Designing a minibinder against the glycine cleavage system transcriptional repressor

A methionine in a loop stands out at this site on the glycine cleavage system transcriptional repressor, beside strands that mix hydrophobic and acidic side chains. The starting binder, 67 residues long, meets the site mainly with its first strand and its helix. All structures and outcomes here are computed by a structure prediction model, and none has been tested experimentally.

Target sequence, possibly one domain of the protein: MNTSIVLTVVSDDHPGVVEALSEVIADNGGNWTESSMLSLAGKFAGILLVQLPEENVESFFAELKALDSRGMQIVAQLSDSPPVFDSAREYSFELVGQDRPGIVHEITEVLADFGINVQELETTVQSASMSGESLFMAHARIFIPPGTDRDSLQEKLEDLANELMVDIELEA

Starting binder: SPRIRRRTVYLGDYTIDAVIDNDRGTAIFTTNDGVYEIELSGADDNGRYSLFDVFKQFNADLDRRAQ

Co-folded model of the target and the binder:
């Protein structure tokens, strides 16, 4: 009987982090299926889904814990029945504009006020080479719940865009 | 989605006006410093280019020109 385990990892970014993790998974009969991992600011971090035999879970957790002494901080949780979001309610949210402190909070506060779940979020800040100003960019996959007042959401996003001087695009 | 998308970003007095042609896979950026045309990569399964990726590619192109 197989079980699902969700892992997160944070480590200093060096060769062999993925190899070490994959070795522990393989040694316990696990299968690395879905994941999202990246290097950022000298750290390597991510999230992954592992399927493994139920009888190997205790040894797997013990071997993951042992990686802590090698500088790999791992959190592991059993995942039996994750919520299923209706994909017809998934939207692409994109924002481009002038960077400012707190901009992510200002954006996500509006989304949270409408009960919107953020499923994926990627942000970056880059200098606009010619101007010297900082350009903030965000891309998110979001779930808008059934029954959401779409006119109110649209109005609030327009207000936000005008106040922050950003361009916001929301697409199904 | 329309073939042609226009987006304008204001960075103080500096303006970046982007015209994205999804069918050609190109974008034209009109800024205070000039007009730049780039070829886009990374279209999604529907042949569209995300705004995030378009501006990211623009910044990378500017960095290459500055070197």
């Amino acid at each position: 009987m197989n079980t699902s385990i969700v892992l997160t990892v944070v480590s200093d970014d060096h060769p062999g982090v993925v190899e070490a993790l994959s070795e522990v998974i393989a040694d316990n009969g696990g299968n690395w299926t879905e994941s999202s991992m990246l290097s950022l600011a000298g750290k390597f971090a991510g999230i992954l889904l592992v399927q493994l035999p139920e009888e190997n879970v205790e040894s797997f957790f013990a071997e993951l814990k042992a990686l802590d002494s090698r500088g790999m901080q791992i959190v592991a949780q059993l995942s039996d029945s994750p919520p299923v979001f209706d994909s017809a309610r998934e939207y692409s949210f994109e924002l481009v504009g002038q960077d400012r402190p707190g901009i992510v909070h200002e954006i996500t506060e509006v989304l949270a006020d409408f009960g919107i779940n953020v499923q994926e979020l990627e942000t970056t800040v880059q200098s606009a080479s010619m101007s010297g100003e900082s350009l903030f960019m965000a891309h998110a996959r979001i779930f808008i719940p059934p029954g959401t007042d779409r006119d109110s959401l649209q109005e609030k996003l327009e207000d936000l865009a005008n106040e922050l001087m950003v361009d916001i695009e929301l697409e199904a | 989605s329309p073939r042609i998308r226009r987006r304008t970003v204001y960075l103080g007095d500096y303006t970046i006006d982007a015209v994205i042609d999804n069918d050609r896979g190109t974008a034209i950026f009109t800024t205070n410093d000039g007009v730049y045309e780039i070829e886009l990569s990374g279209a999604d399964d529907n042949g569209r280019y995300s705004l995030f990726d378009v501006f990211k590619q623009f910044n990378a192109d500017l960095d290459r020109r500055a070197q």

Each trial alters the running best, initially the starting design, and is compared with it. Swapped residues belong to the binder, and the residues they contact belong to the target.

Trial 1. Leucine 11 lies against target Gln98, Glu133 and Leu135, tyrosine 14 against Ser131, and phenylalanine 52 against a strand patch including Met137, which lysine 56 grazes. What follows from swapping leucine 11 to phenylalanine, tyrosine 14 to leucine, phenylalanine 52 to tyrosine and lysine 56 to isoleucine? Result: The design is predicted to bind worse and is set aside. The model cannot place it confidently, so contacts offer no explanation.

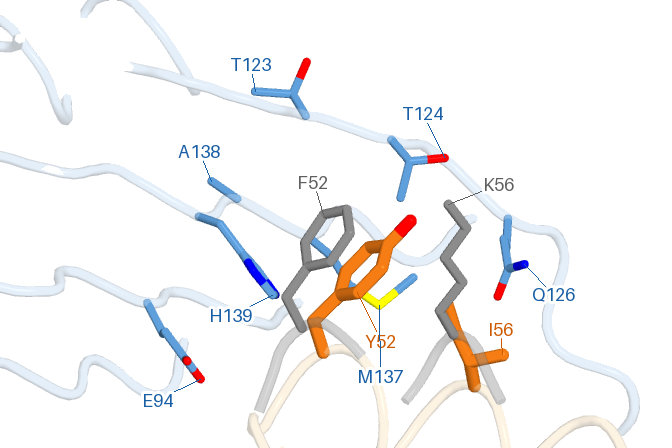
Phenylalanine 52 to tyrosine and lysine 56 to isoleucine near target Thr124, Met137 and His139, with old side chains gray, new ones orange and target residues blue. Here and below, any dashes link polar atoms that lie close in one sampled model; some don't hold up in repeat predictions, and the text doesn't count them.

Trial 2. On the first strand, arginine 7 forms salt bridges with target Asp167 and Glu169, while leucine 62 on the helix brushes Ser129. How do arginine 7 to histidine and leucine 62 to aspartate fare? Result: The modelled interaction gets stronger, and both swaps are carried forward. His7 packs against and hydrogen bonds to both acids, while Asp62 has no stable partner. A compact ring may suit this acidic pair, though neither swap is tested alone.

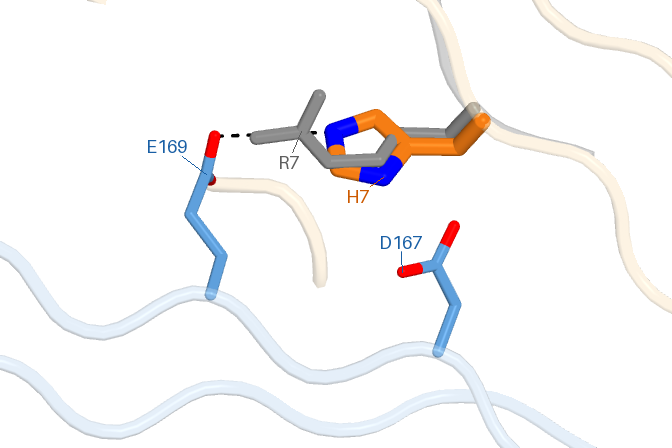
Arginine 7 to histidine, beside target Asp167 and Glu169.

Trial 3. Asparagine 59, on the helix, hydrogen bonds to target Gln126. What does asparagine 59 to leucine do? Result: This single swap is predicted to be beneficial and joins the running best. Leu59 gives up the hydrogen bond but rests against Gln126, Ala128, Met130 and Leu135. Covering this largely hydrophobic patch probably outweighs one polar contact. Elsewhere, the backbone of binder Gly12 gains a hydrogen bond to Gln98.

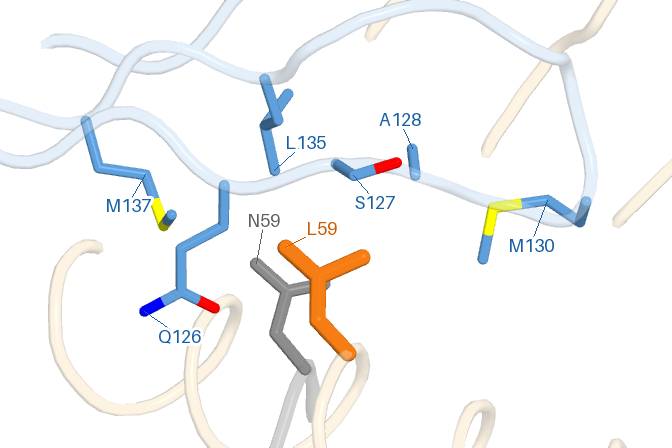
Asparagine 59 to leucine, among target Gln126, Ala128, Met130 and Leu135.

Trial 4. Leucine 11 now touches target Gln98, Ser131, Glu133 and Leu135, and lysine 56 lies along Thr124 and Met137. What comes of leucine 11 to histidine with lysine 56 to histidine? Result: The design is a much poorer predicted binder and is dropped. His56 hydrogen bonds to Gln126 but leaves Thr124, and His11 loses Ser131 and Leu135. Binder Tyr14 also leaves the Met130 loop. Lost packing plausibly costs more than the new bond repays.

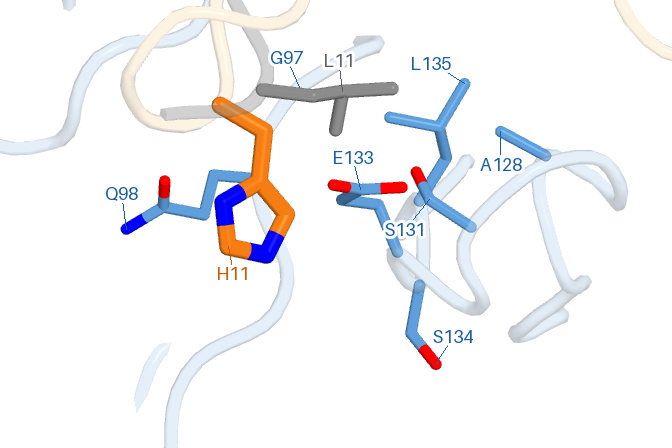
Leucine 11 to histidine, near target Gln98, Ser131, Glu133 and Leu135.

Trial 5. Arginine 5, on the first strand, makes a salt bridge with target Glu169. How does arginine 5 to lysine compare? Result: The swap is computed to be unfavorable, so arginine stays. Lys5 pairs with both Glu169 and Glu171, while binder Leu51 shifts from Glu169 to Val96. These contacts do not readily explain the loss, but positive charge alone is evidently not enough.

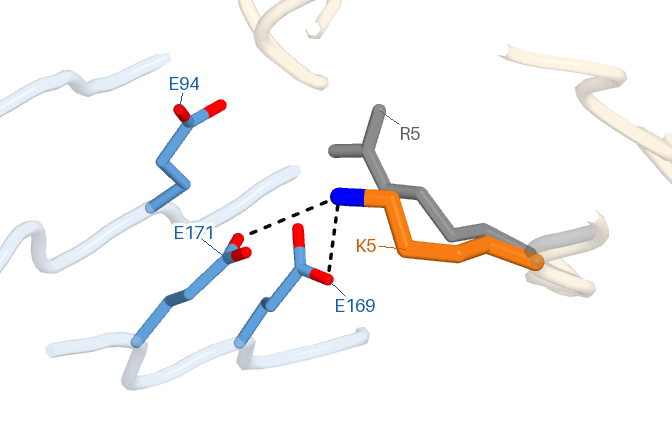
Arginine 5 to lysine, with target Glu94, Glu169 and Glu171.

Trial 6. Glycine 12 bonds through its backbone to target Gln98, tyrosine 14 touches Met130 and Ser131, and serine 50 grazes Glu94. Phenylalanine 52 spans Glu122, Thr123, Thr124, Met137, Ala138 and His139. What happens with glycine 12 to histidine, tyrosine 14 to isoleucine, serine 50 to lysine and phenylalanine 52 to asparagine? Result: The modelled interaction gets far weaker, and nothing is kept. His12 and Ile14 preserve the old contacts and Lys50 pairs with Glu122, but Asn52 reaches only Met137. Uncovering that patch is a likely contributor.

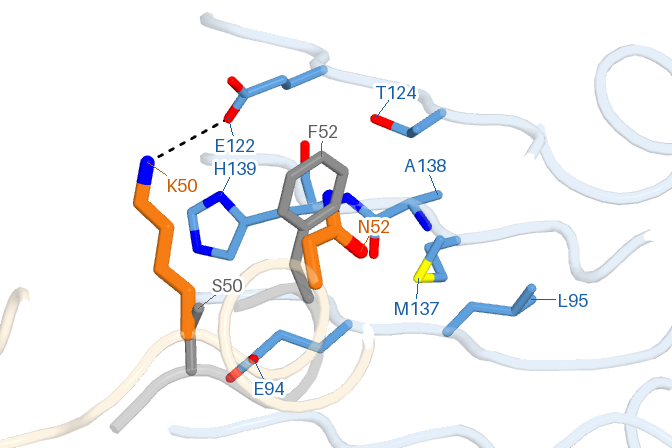
Phenylalanine 52 to asparagine and serine 50 to lysine, near target Glu122, Met137 and His139.

Trial 7. Leucine 11 sits by target Leu135 and aspartate 62 now touches Met130, while asparagine 46 and arginine 65 have no lasting contacts. What is the effect of leucine 11 to valine, asparagine 46 to serine, aspartate 62 to leucine and arginine 65 to leucine? Result: The set is predicted to be strongly deleterious and is discarded. No reliable binding arrangement emerges, leaving the cause unclear.

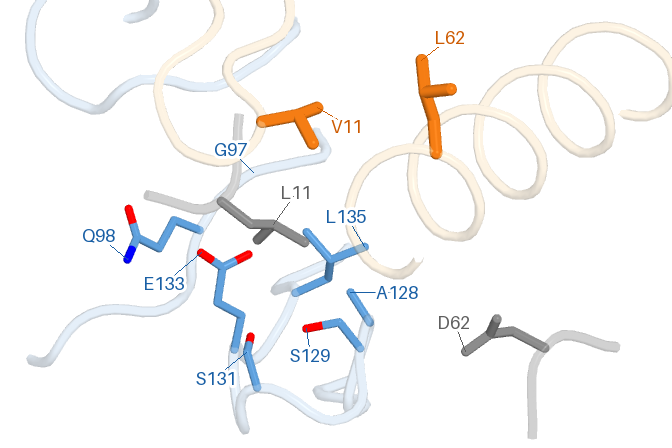
Leucine 11 to valine and aspartate 62 to leucine, near target Gln98, Ser129 and Leu135.

Trial 8. Serine 1 hydrogen bonds to target Glu171, leucine 51 touches Glu94 and Glu169, lysine 56 meets Thr124 and Met137, and leucine 59 covers the Ala128 patch. How do serine 1 to asparagine, leucine 51 to methionine, lysine 56 to arginine and leucine 59 to phenylalanine perform? Result: Predicted binding is worse, and the running best stands. Met51 reaches Leu95, Val96 and Asp167, and Arg56 trades its packing for a salt bridge with Glu122. Asn1 loses contact, and Phe59 retains only Ala128 and Leu135, perhaps fitting the patch less well than leucine.

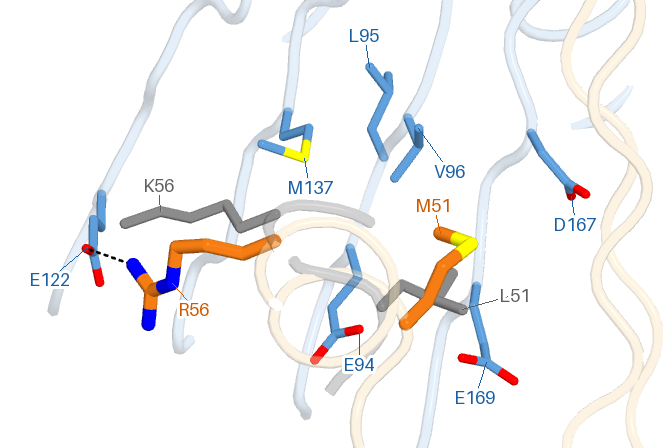
Leucine 51 to methionine and lysine 56 to arginine, with target Glu94, Val96, Glu122 and Met137.

Trial 9. Arginine 5 pairs with target Glu169, tyrosine 14 lies on the Met130 loop, and leucine 51 and phenylalanine 52 both bond to Glu94 through the backbone. What about arginine 5 to alanine, tyrosine 14 to threonine, leucine 51 to isoleucine and phenylalanine 52 to isoleucine? Result: This is a poorer predicted binder, and it goes no further. Ile51 adds Leu95 and Val96, but Ala5 loses the salt bridge, Thr14 only skims the loop, and Ile52 touches just Glu94, Met137 and Ala138. The smaller side chains probably lack reach.

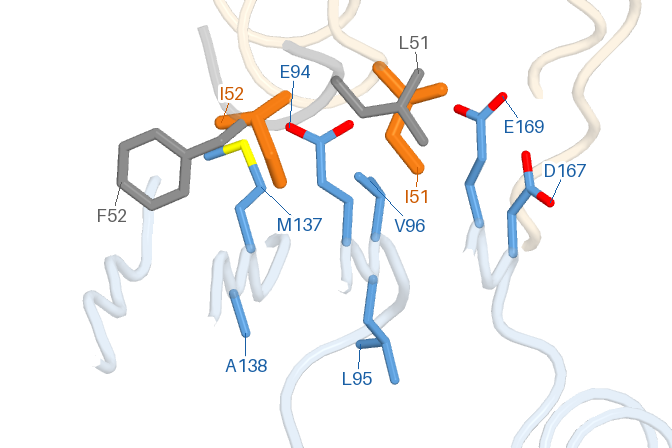
Phenylalanine 52 to isoleucine and leucine 51 to isoleucine, near target Glu94, Val96, Met137 and Ala138.

Trial 10. Threonine 8 makes a backbone hydrogen bond to target Asp167, while tyrosine 14, phenylalanine 58 and aspartate 62 all touch Met130. Where do threonine 8 to isoleucine, tyrosine 14 to tryptophan, phenylalanine 58 to leucine and aspartate 62 to arginine lead? Result: The combination is computed to be highly unfavorable and is rejected. Ile8 keeps the backbone bond, but the other three lose steady contact with the target. Releasing Met130 is the likeliest reason.

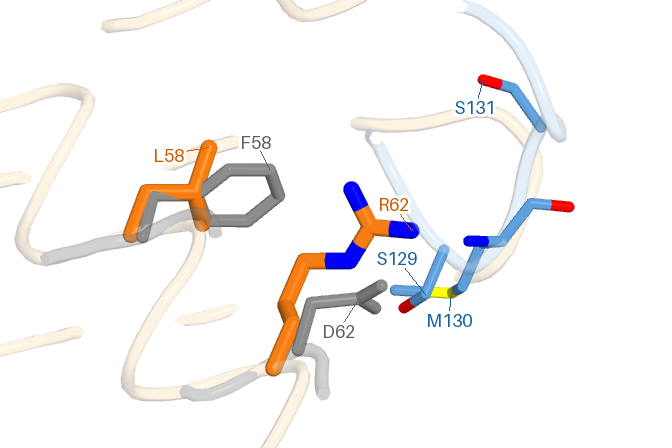
Aspartate 62 to arginine and phenylalanine 58 to leucine, beside target Ser129, Met130 and Ser131.

Trial 11. Along the helix, leucine 51 contacts target Glu94, lysine 56 Met137, phenylalanine 58 Met130 and leucine 59 Leu135. What follows from leucine 51 to arginine, lysine 56 to asparagine, phenylalanine 58 to glutamine and leucine 59 to isoleucine? Result: The design is predicted to bind far worse and is not retained. Its position on the target is uncertain, so it is only a guess that the helix face has become too polar.

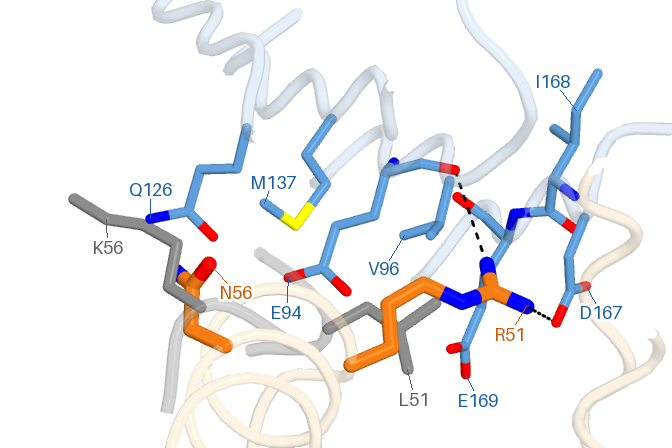
Leucine 51 to arginine and lysine 56 to asparagine, near target Glu94, Val96 and Met137.

Trial 12. Serine 1 bonds to target Glu171, valine 9 sits on Val96 and Gly97, and leucine 59 and aspartate 62 share Met130. How do serine 1 to arginine, valine 9 to leucine, leucine 59 to asparagine and aspartate 62 to asparagine fare? Result: The modelled interaction weakens sharply, so the running best is unchanged. Arg1 finds no partner, Leu9 loses Gly97, and Asn62 still touches Met130. Asn59 hydrogen bonds to Gln126 and the Ser127 backbone but abandons the hydrophobic patch, a likely cost given trial 3.

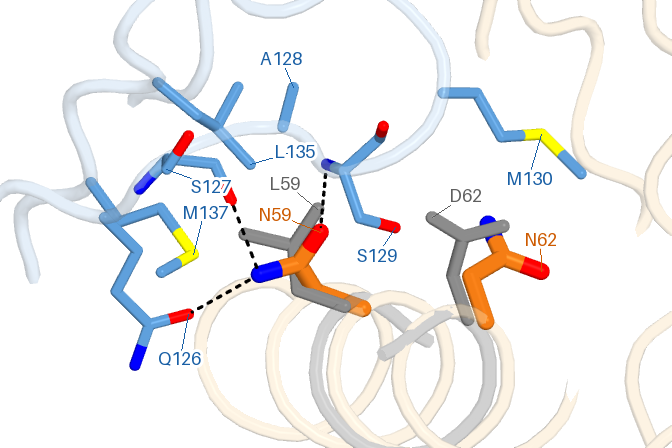
Leucine 59 to asparagine and aspartate 62 to asparagine, with target Gln126, Ser127, Met130 and Leu135.

Trial 13. Serine 1 meets target Glu171, valine 9 Val96, leucine 11 Gln98 and Leu135, and lysine 56 Thr124 and Met137. What do serine 1 to leucine, valine 9 to phenylalanine, leucine 11 to phenylalanine and lysine 56 to glutamate do? Result: They are predicted to be very deleterious together and are dropped. Leu1 loses contact, and Glu56 puts negative charge near Glu122. Both rings pack against the target, yet backbone bonds from binder Thr8 and Gly12 vanish. Charge repulsion and a displaced strand may both contribute.

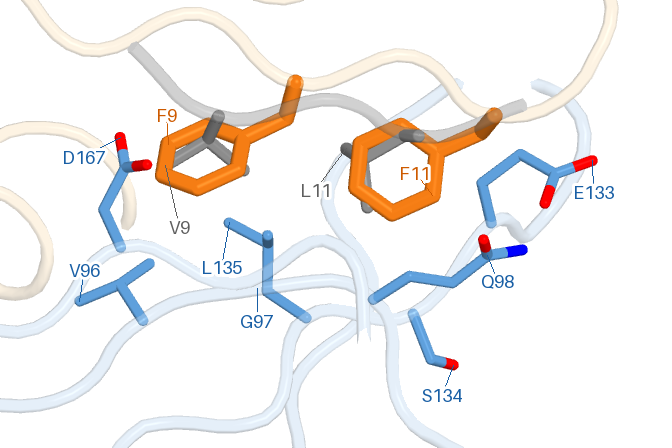
Leucine 11 to phenylalanine and valine 9 to phenylalanine, near target Val96, Gln98, Leu135 and Asp167.

Trial 14. Histidine 7 hydrogen bonds to target Asp167 and Glu169, and lysine 56 rests on Thr124 and Met137. What comes of histidine 7 to arginine with lysine 56 to glutamine? Result: Predicted binding is much worse, and neither swap is kept. Arg7 restores both salt bridges, but Gln56 loses Thr124 and binder Phe55 leaves Met137. This agrees with trial 2 in suggesting histidine at position 7, although looser helix packing could also be responsible.

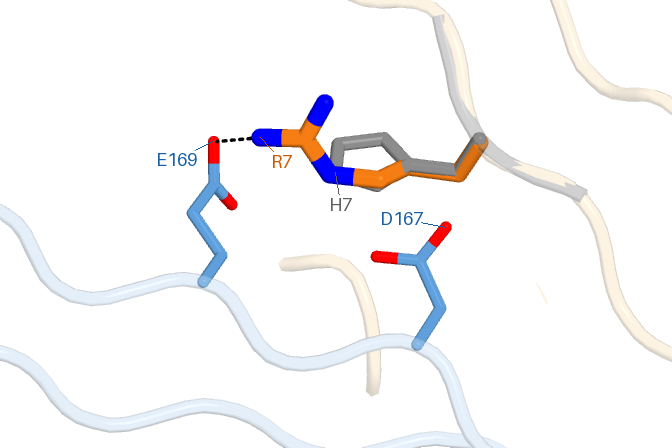
Histidine 7 to arginine, beside target Asp167 and Glu169.

Trial 15. Proline 2 and aspartate 61 have no stable contacts, threonine 8 bonds through its backbone to target Asp167, and phenylalanine 52 covers the patch around Met137. What happens with proline 2 to arginine, threonine 8 to arginine, phenylalanine 52 to histidine and aspartate 61 to glutamate? Result: The design is a better predicted binder and becomes the running best. His52 packs against Glu122, Thr124, Met137 and Ala138 and hydrogen bonds to Thr124. Arg8 only brushes Asp167, and Arg2 and Glu61 remain without partners. Binder Arg5 gains Glu94, and Tyr14 bonds to the Met130 backbone. A polar ring may suit this partly polar patch, but the credit cannot be divided.

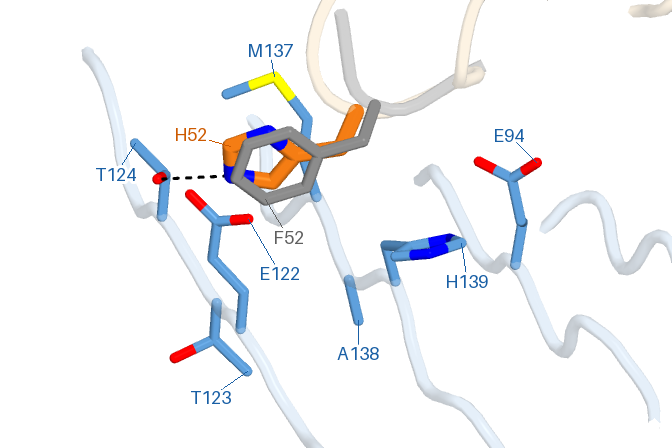
Phenylalanine 52 to histidine, among target Glu122, Thr124, Met137 and Ala138.

Trial 16. Arginine 8 skims target Asp167, and aspartate 62 now hydrogen bonds to the backbone of Ser129 and Met130. How do arginine 8 to threonine and aspartate 62 to leucine compare? Result: The pair is computed to be unfavorable and is set aside. Thr8 regains its backbone bond, but Leu62 merely touches Met130, and binder Tyr14 and Asp63 lose their hydrogen bonds to that loop. Loosening this polar network probably explains the decline.

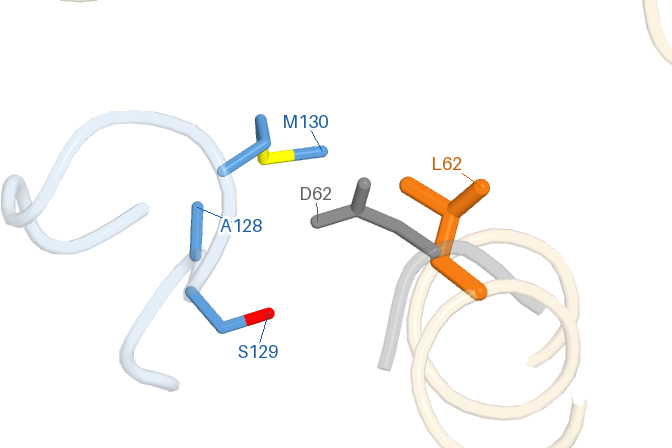
Aspartate 62 to leucine, beside target Ala128, Ser129 and Met130.

Trial 17. Leucine 51, on the helix, makes a backbone hydrogen bond to target Glu94, and leucine 59 touches Gln126, Ala128, Leu135 and Met137. What is the effect of leucine 51 to proline with leucine 59 to tyrosine? Result: The modelled interaction gets much weaker, and both swaps are rejected. Pro51 still touches Glu94 but loses the bond, probably because proline has no backbone NH to donate. Tyr59 exchanges Met137 for Met130, and its bulk may add to the loss.

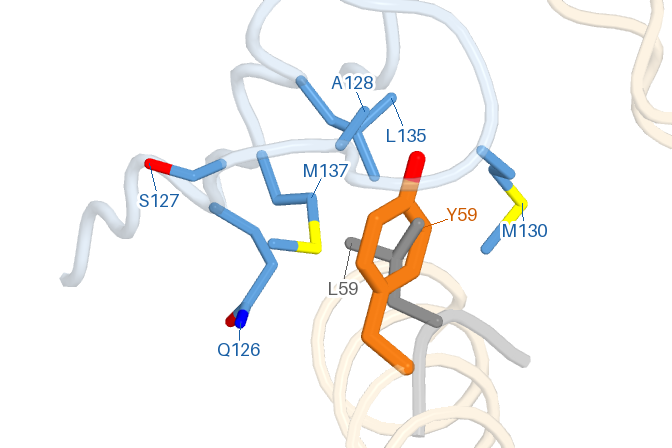
Leucine 59 to tyrosine, near target Gln126, Ala128, Met130, Leu135 and Met137.

The overall best comes from trial 15 and also carries the swaps of trials 2 and 3. It is predicted to bind far better than the start, with a confidently modelled interface.

Final binder: SRRIRRHRVYLGDYTIDAVIDNDRGTAIFTTNDGVYEIELSGADDNGRYSLHDVFKQFLAEDDRRAQ

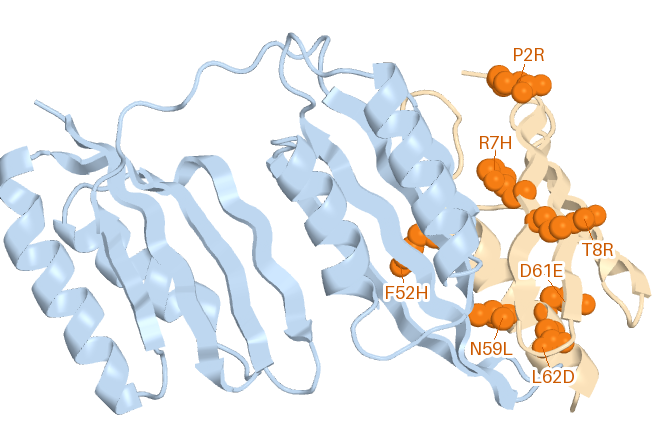
The whole final complex, with the target pale blue, the binder pale orange and side chains that differ from the start as orange spheres.

What does this target want from a binder? The predictions favor a hydrophobic center, with binder Val9, Leu11, Phe55 and Leu59 covering target Val96, Ala128, Leu135 and Met137. Leucine over asparagine at position 59 is the one gain traced to a single swap. At target Glu94, Asp167 and Glu169, they favor arginine rather than lysine at binder position 5 and, less certainly, histidine at 7.

Around target Thr124 and Met137, the favored designs have a ring at binder position 52, histidine in the best, and lysine at 56. They surround target Met130 with aromatic Tyr14 and Phe58, while Asp62 hydrogen bonds to the loop backbone. Binder Leu51 supplies a backbone bond to target Glu94.

The predictions disfavor proline at binder position 51, aromatic bulk at 9, 11 or 59, a small polar side chain at 52, an acid at 56 and swaps that release target Met130. These warnings come from combined swaps and so are tentative. Throughout, an added salt bridge is no guarantee of better predicted binding.